Mutational analysis of a minibinder against dihydrofolate reductase

The target was dihydrofolate reductase from Eubacteriales.

Target sequence: MNLIVAVDNNWAIGNKNKLLNSIPEDMKFFRTTTTGKVVIMGRKTLESFPGGMPLKKRLNIVISRQKGYTVKDAIVVPDIESALEEVKKYPTEDVYVIGGESIYRQMLPYCDVAHVTKMNYAYEADTWFPNLDKDPEWEVVARSEERTYFDLEYEFDMYVRKTSYPAMKDYIRAHCMDE

Starting sequence of the 94-residue minibinder: MTEKELLKQALYESQNDDADGMTEAMGQFLELLTEEQKEKVREAFRKELGITVELTAEGIAAYIKEQGMTHEQAMDLLYDMASILQYLYNKYFQ

Every structure and outcome described here reflects a computational prediction of the interface, and none was measured in the laboratory.

1. The first mutant carried N16D. In the starting design, Asn16 on binder helix 1 lay against the target's Lys56 and formed a hydrogen bond to its backbone. The mutant ranked far worse than the start, and it could not be placed on the target with confidence. An aspartate might seem a natural partner for a lysine, but the original bond was to the main chain. If the asparagine amide was the donor in that bond, a carboxylate could not have replaced it.

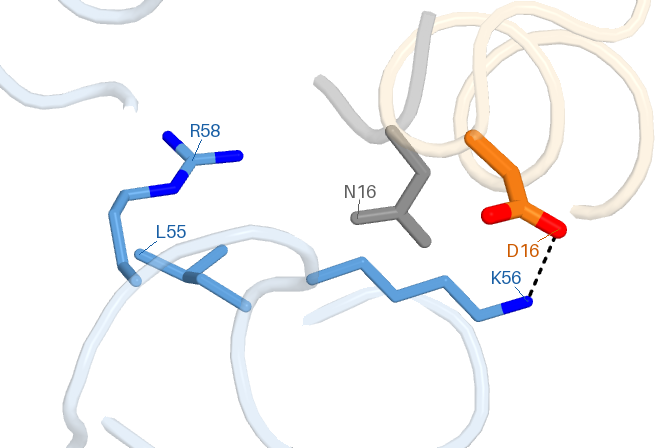
The N16D mutation beside target Leu55, Lys56 and Arg58, with the old side chain in gray, the new one in orange and the target residues in blue. The close-ups each come from a single predicted structure, whose polar contacts are dashed; the description keeps to bonds found in a majority of the models.

2. The mutation I84E was made in helix 5, where Ile84 rested against target Phe150 and hydrogen-bonded through its backbone to target Tyr149. Computed binding went down sharply relative to the starting design. No reliable arrangement of the complex emerged, so the contacts of the glutamate were unknown. The likely cost was that of putting a charge where a hydrophobic side chain had covered an aromatic ring.

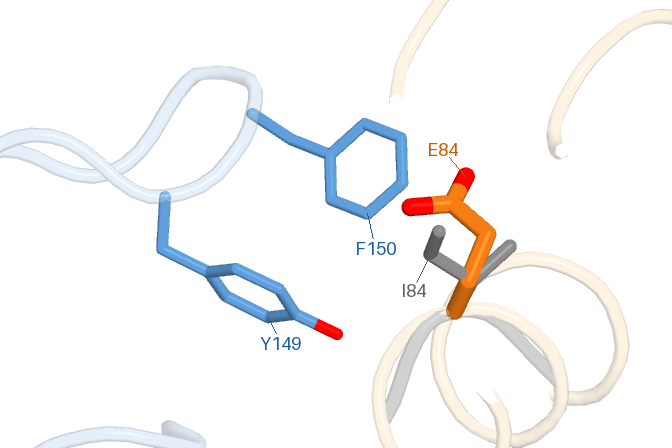
The I84E mutant laid onto the earlier design's pose, with target Tyr149 and Phe150.

3. Next, Y12E replaced a helix 1 tyrosine that nestled among target Phe49, Pro50 and Met53 and formed a hydrogen bond to the backbone of Pro54. The change was computed to be strongly unfavorable, leaving the binder without a dependable position on the target. This largely nonpolar loop probably needed the broad surface of the ring. Glutamate offered neither that surface nor a hydroxyl to donate a hydrogen bond.

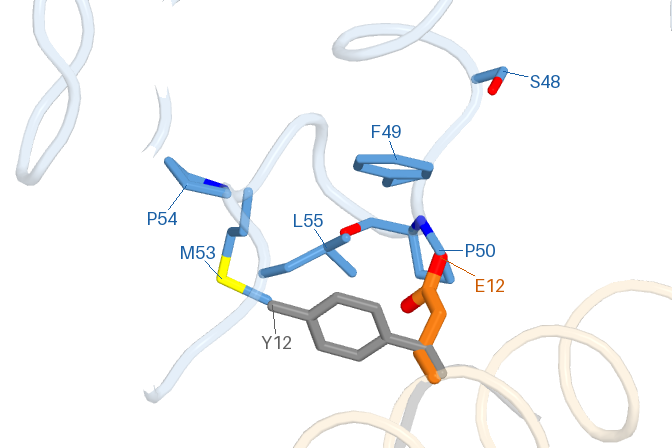
The Y12E mutant superimposed on the earlier design's pose, with target Ser48, Phe49, Pro50, Met53, Pro54 and Leu55.

4. In E72Y, a tyrosine took the place of Glu72, a helix 5 residue that formed salt bridges with Lys28 and Arg31 on a target helix. This mutant ranked far below the starting design, and its docking was too uncertain for contacts to be assigned. Removing a negative charge that complemented two basic target residues was a plausible cause, although the bulk of the ring may also have mattered.

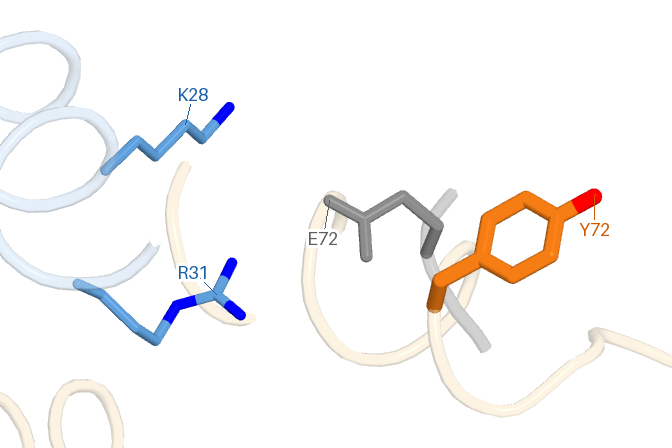
The E72Y mutation shown with target Lys28 and Arg31.

5. The mutation N16R returned to the binder asparagine that contacted target Lys56 and bonded to its backbone, this time introducing a long, basic side chain. Computed binding fell far below that of the start, and no trustworthy complex was obtained. Arginine can donate hydrogen bonds, so donor ability alone appeared insufficient here. Its length may have carried the donor groups past the backbone, while its charge would have sat near the target's Lys56, Lys57 and Arg58.

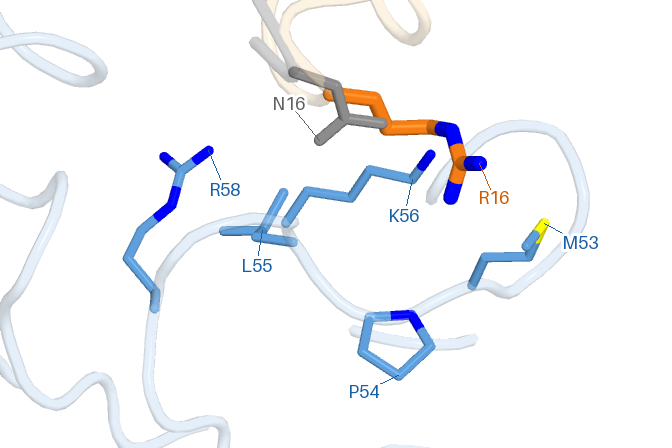
The N16R mutation with target Met53, Pro54, Leu55, Lys56 and Arg58.

6. With N16W, the same asparagine beside target Lys56 became a large, uncharged aromatic residue. The result was strongly unfavorable in the computation, and again the binding mode was unresolved. Acidic, basic and aromatic replacements had now all ranked far worse than the start. Together they suggested that this site favored a compact, neutral amide able to meet the target backbone at the proper distance.

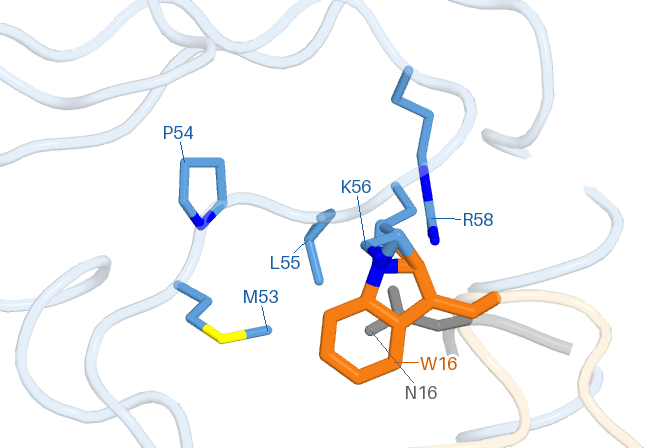
The N16W mutation with target Met53, Pro54, Leu55, Lys56 and Arg58.

7. The mutation S83G removed the side chain of Ser83 in helix 5, which touched target Pro24 and Tyr149 and hydrogen-bonded to the latter through its backbone. The mutant ranked far better than the start and became the best design so far. Gly83 kept the backbone bond to Tyr149, while the one from binder Ile84 was lost. Binder Gln86 gained hydrogen bonds to target Tyr149 and to the backbone of target Ser22. Glycine usually destabilizes a helix, but here the missing side chain may have let helix 5 settle closer to the target and brought Gln86 within reach.

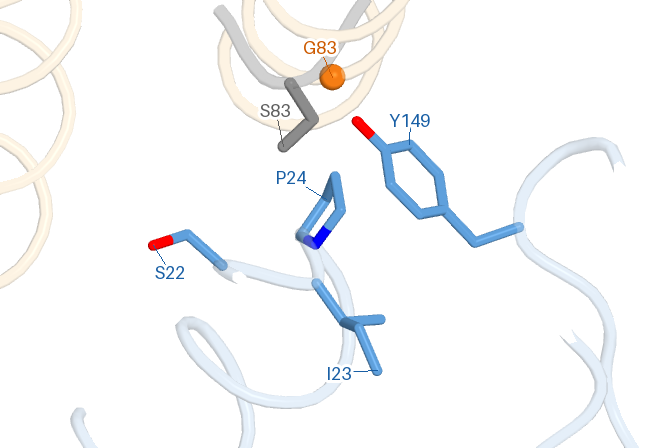
The S83G mutation with target Ser22, Ile23, Pro24 and Tyr149.

8. With S83G carried forward, S14Y enlarged a helix 1 serine that only grazed target Met27 and Arg31. Computed binding went down steeply. The tyrosine did make contacts, lying against target Met27, Lys28 and Arg31 and hydrogen-bonding to Arg31. Binder Glu13 also gained a salt bridge with target Lys56, and binder Asp17 added contacts with Arg31 and Lys57. However, binder Tyr79 lost its contact with Lys28 and its hydrogen bond to Arg31, and binder Glu48 parted from target Phe150. The new ring seemed to compete with Tyr79 for the same surface, so that its contacts came at the expense of existing ones.

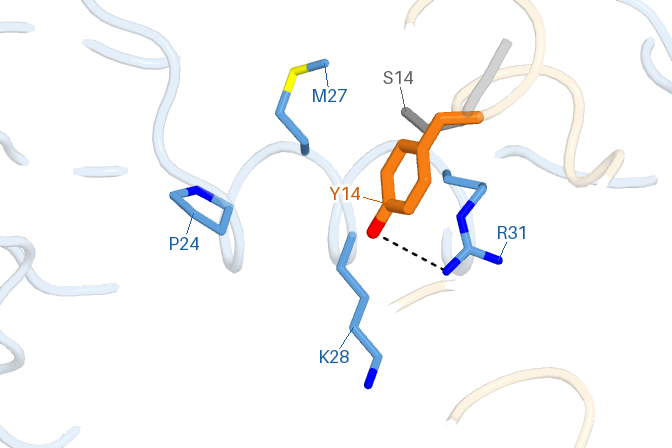
The S14Y mutation with target Pro24, Met27, Lys28 and Arg31.

9. The mutation E72Y was then made in the S83G design, where Glu72 had a salt bridge with target Arg31 alone. The mutant ranked far worse than the best design so far. This time the complex could be interpreted, and Tyr72 made no persistent contact with the target. Binder Asp17 no longer lay against target Lys57, and binder Gln86 lost its bond to target Tyr149. The mutation apparently gave up a useful charge interaction and supplied nothing in exchange.

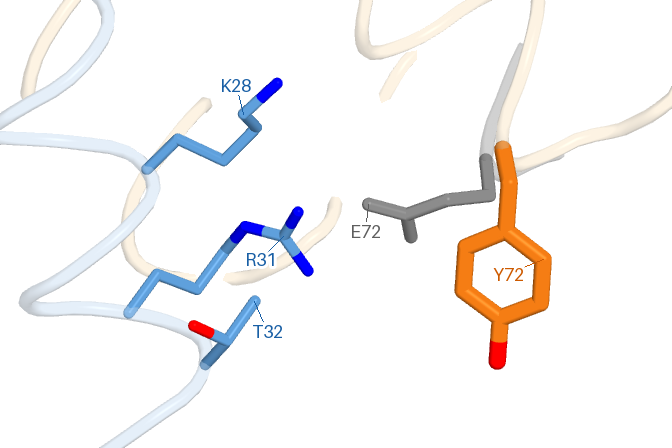
The E72Y mutation with target Lys28, Arg31 and Thr32.

10. In M75T, a short, polar side chain replaced Met75 of helix 5, which had only marginal contact with target Arg31. The mutation was computed to be highly unfavorable relative to the S83G design. Thr75 did not engage the target consistently. Although binder Asp17 gained contact with target Arg31, it ceased to lie against Lys57, and binder Tyr12 and Gln15 lost their packing against target Phe49 and Met27, respectively. These distant changes suggested that methionine helped hold the binder's helices in position, a role for which a β-branched residue with low helix propensity would be poorly suited.

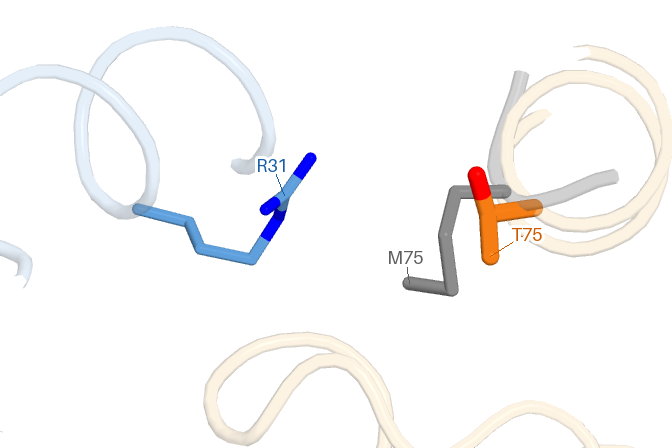
The M75T mutation beside target Arg31.

11. The mutation Q15R altered a well-connected residue of helix 1. Gln15 lay against target Met27 and Phe30, hydrogen-bonded to the backbone of Met27, and used its own backbone to bond to target Arg58. Computed binding dropped far below that of the S83G design, and the binder's placement became uncertain. Arginine was probably too long for this site, and it would have brought a positive charge close to the target's Arg31 and Arg58.

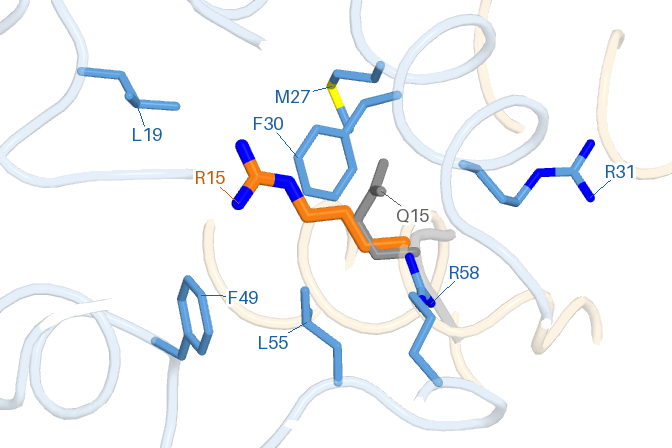
The Q15R mutation with target Leu19, Met27, Phe30, Arg31, Phe49, Leu55 and Arg58.

12. With M75I, the binder methionine that brushed target Arg31 was exchanged for another hydrophobic residue. The mutant ranked far worse than the best design so far. Ile75 likewise touched Arg31 only lightly. Binder Gln15, Gln86 and Lys91 gained interactions with target Arg58, Ser22 and Asp151, respectively, whereas binder Asp17 lost its packing against Lys57 and Gln86 its bond to Tyr149. These contacts did not explain so large a decline. Since threonine and isoleucine are both β-branched, the position may have depended on the flexible, unbranched shape of methionine.

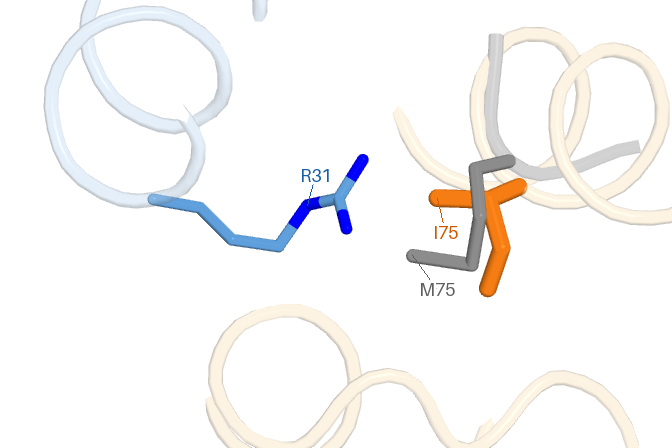
The M75I mutation beside target Arg31.

13. The mutation E72K reversed the charge of the binder glutamate paired with target Arg31. Computed binding went down relative to the S83G design. Lys72 found no lasting partner on the target. Binder Gln86 lost its hydrogen bonds to target Ser22 and Tyr149, and binder Asp17 its packing against Lys57, although binder Gln15 gained contact with Arg31. The result was consistent with a preference for an acid at position 72. Charge was unlikely to be the whole explanation, however, because lysine cost less than the neutral tyrosine had.

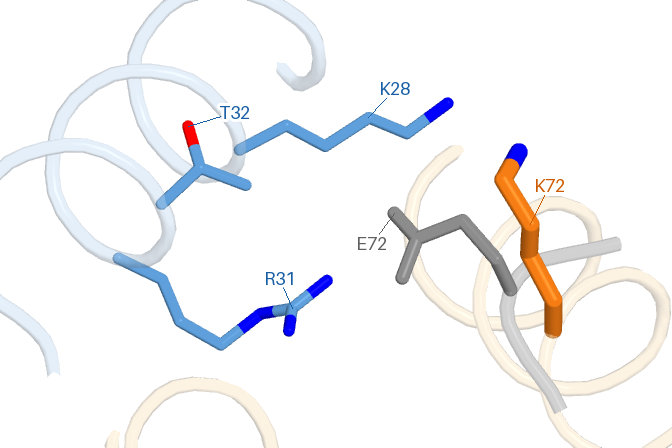
The E72K mutation with target Lys28, Arg31 and Thr32.

14. A double mutant combined Q15F and G83N. Binder Gln15 had contacted target Met27, Phe30 and Arg58, while binder Gly83 had bonded through its backbone to target Tyr149. The pair was computed to be strongly unfavorable against the best design so far, and it yielded no credible model of the complex. Both mutations added bulk at positions close to the target, so crowding at either was plausible. Neither was tested alone, and the loss could not be assigned to one of them.

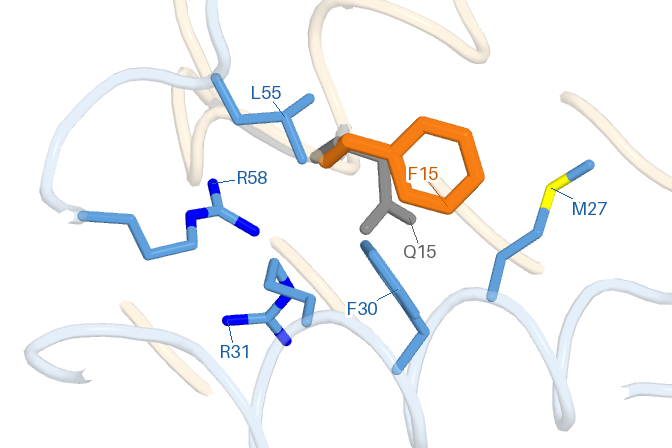
The Q15F mutation with target Met27, Phe30, Arg31, Leu55 and Arg58.

15. The mutations Y79E and D80H changed adjacent residues of helix 5. Tyr79 had rested against target Met27 and Lys28 and hydrogen-bonded to Arg31, whereas Asp80 had no stable target contact. The mutant ranked better than the S83G design, and both mutations were carried forward. Glu79 preserved the contacts with Met27 and Lys28 and formed a salt bridge with Arg31, while His80 reached target Pro24. Elsewhere, binder Gln9 replaced Lys8 against target Pro50, binder Asp17 added contacts with Arg31 and Lys57, and binder Gln15 lost its interactions with Met27. In effect, a negative charge had moved to a position facing the basic target helix. That shift or the new histidine contact could have explained the gain, and their contributions were not separated.

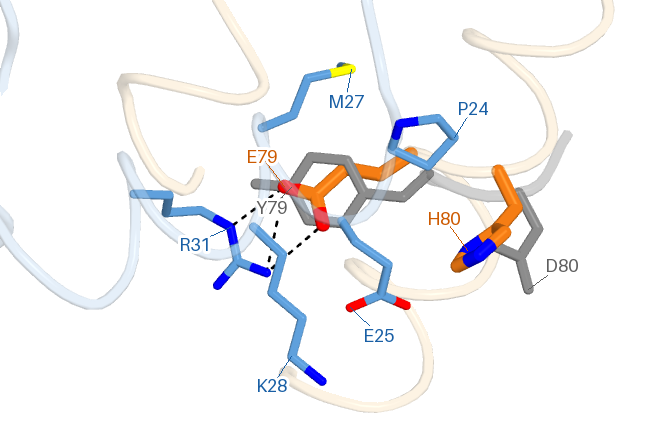
The Y79E and D80H mutations with target Pro24, Glu25, Met27, Lys28 and Arg31.

16. In this new background, Q15A shortened binder Gln15, which now lay against target Phe30 and bonded through its backbone to target Arg58. Computed binding went up, making this the best design so far. Ala15 retained both interactions, and the only loss was a backbone hydrogen bond from binder Ile84 to target Tyr149, which had reappeared in the preceding design. With its bond to target Met27 already gone, the glutamine amide may have been contributing little. A small, helix-favoring residue could touch Phe30 without burying a polar group, a reading consistent with the poor rankings of the mutants carrying arginine or phenylalanine here.

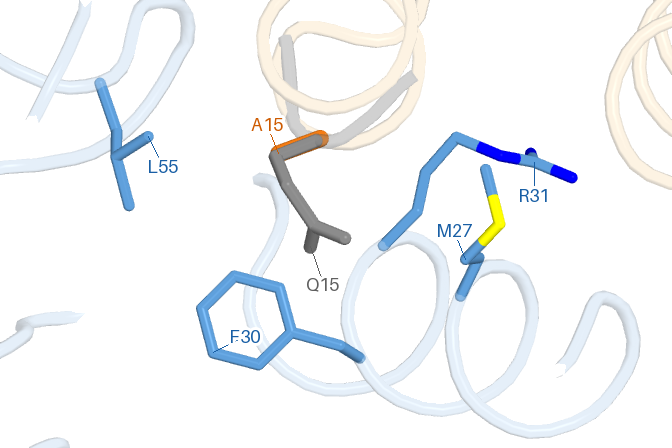
The Q15A mutation with target Met27, Phe30, Arg31 and Leu55.

17. The mutation E72D shortened binder Glu72 by one methylene group while keeping its charge. In the best design so far, this glutamate formed salt bridges with both Lys28 and Arg31 of the target. The ranking was essentially unchanged, and the mutation was not retained. Asp72 made neither salt bridge and had only a glancing contact with Arg31. Taken with the tyrosine and lysine mutants, this suggested that a negative charge near the basic patch mattered more than exact pairing, at least once binder Glu79 also engaged Arg31.

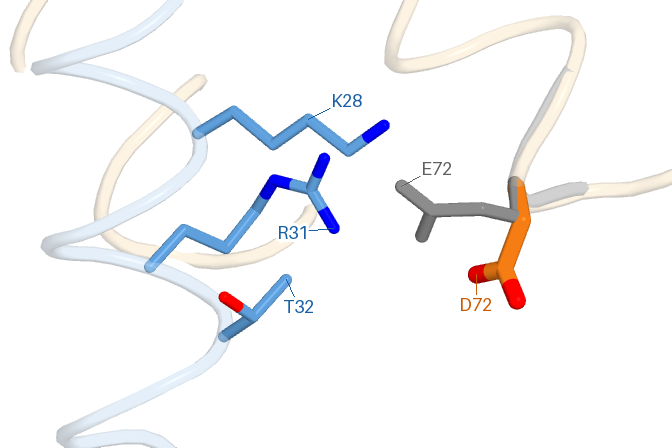
The E72D mutation with target Lys28, Arg31 and Thr32.

The best design overall was mutant 16, which carried Q15A, Y79E, D80H and S83G. It ranked far better than the starting design, and its interface was predicted with confidence.

Final sequence: MTEKELLKQALYESANDDADGMTEAMGQFLELLTEEQKEKVREAFRKELGITVELTAEGIAAYIKEQGMTHEQAMDLLEHMAGILQYLYNKYFQ

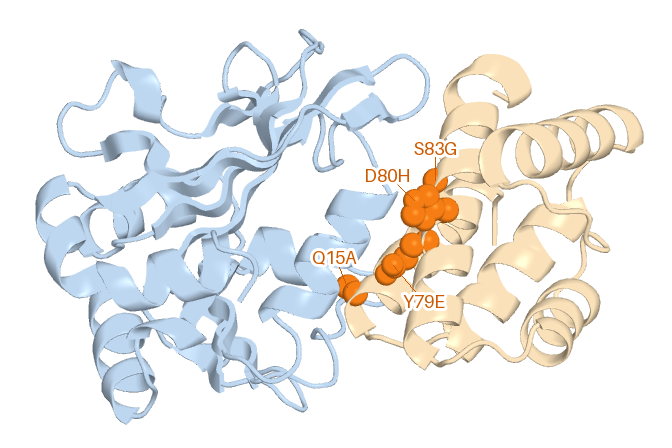
The whole final complex, with the target in pale blue, the binder in pale orange and the side chains that differ from the start as orange spheres.

Overall, the predictions favored a binder that engaged this target mainly through helices 1 and 5. On helix 1, they favored an aromatic Tyr12 against target Phe49, Pro50, Met53 and Leu55, a small Ala15 against Phe30, and a neutral Asn16 bonded to the backbone of Lys56. The basic target residues Lys28, Arg31 and Lys57 were met by acids at binder positions 17, 72, 76 and 79. Either glutamate or aspartate served at position 72, while positions 17 and 76 were never varied. Further along helix 5, the preferred design had His80 beside target Pro24 and Glu25, glycine at position 83 next to Tyr149, and the hydrophobic Ile84, together with Tyr87, against Phe150.

The predictions disfavored charged residues at binder positions 12, 16 and 84, bulky side chains at positions 14, 15 and 16, loss of the acid at position 72, and β-branched replacements for Met75. New contacts did not reliably raise computed binding, and both single mutations that did raise it made a side chain smaller.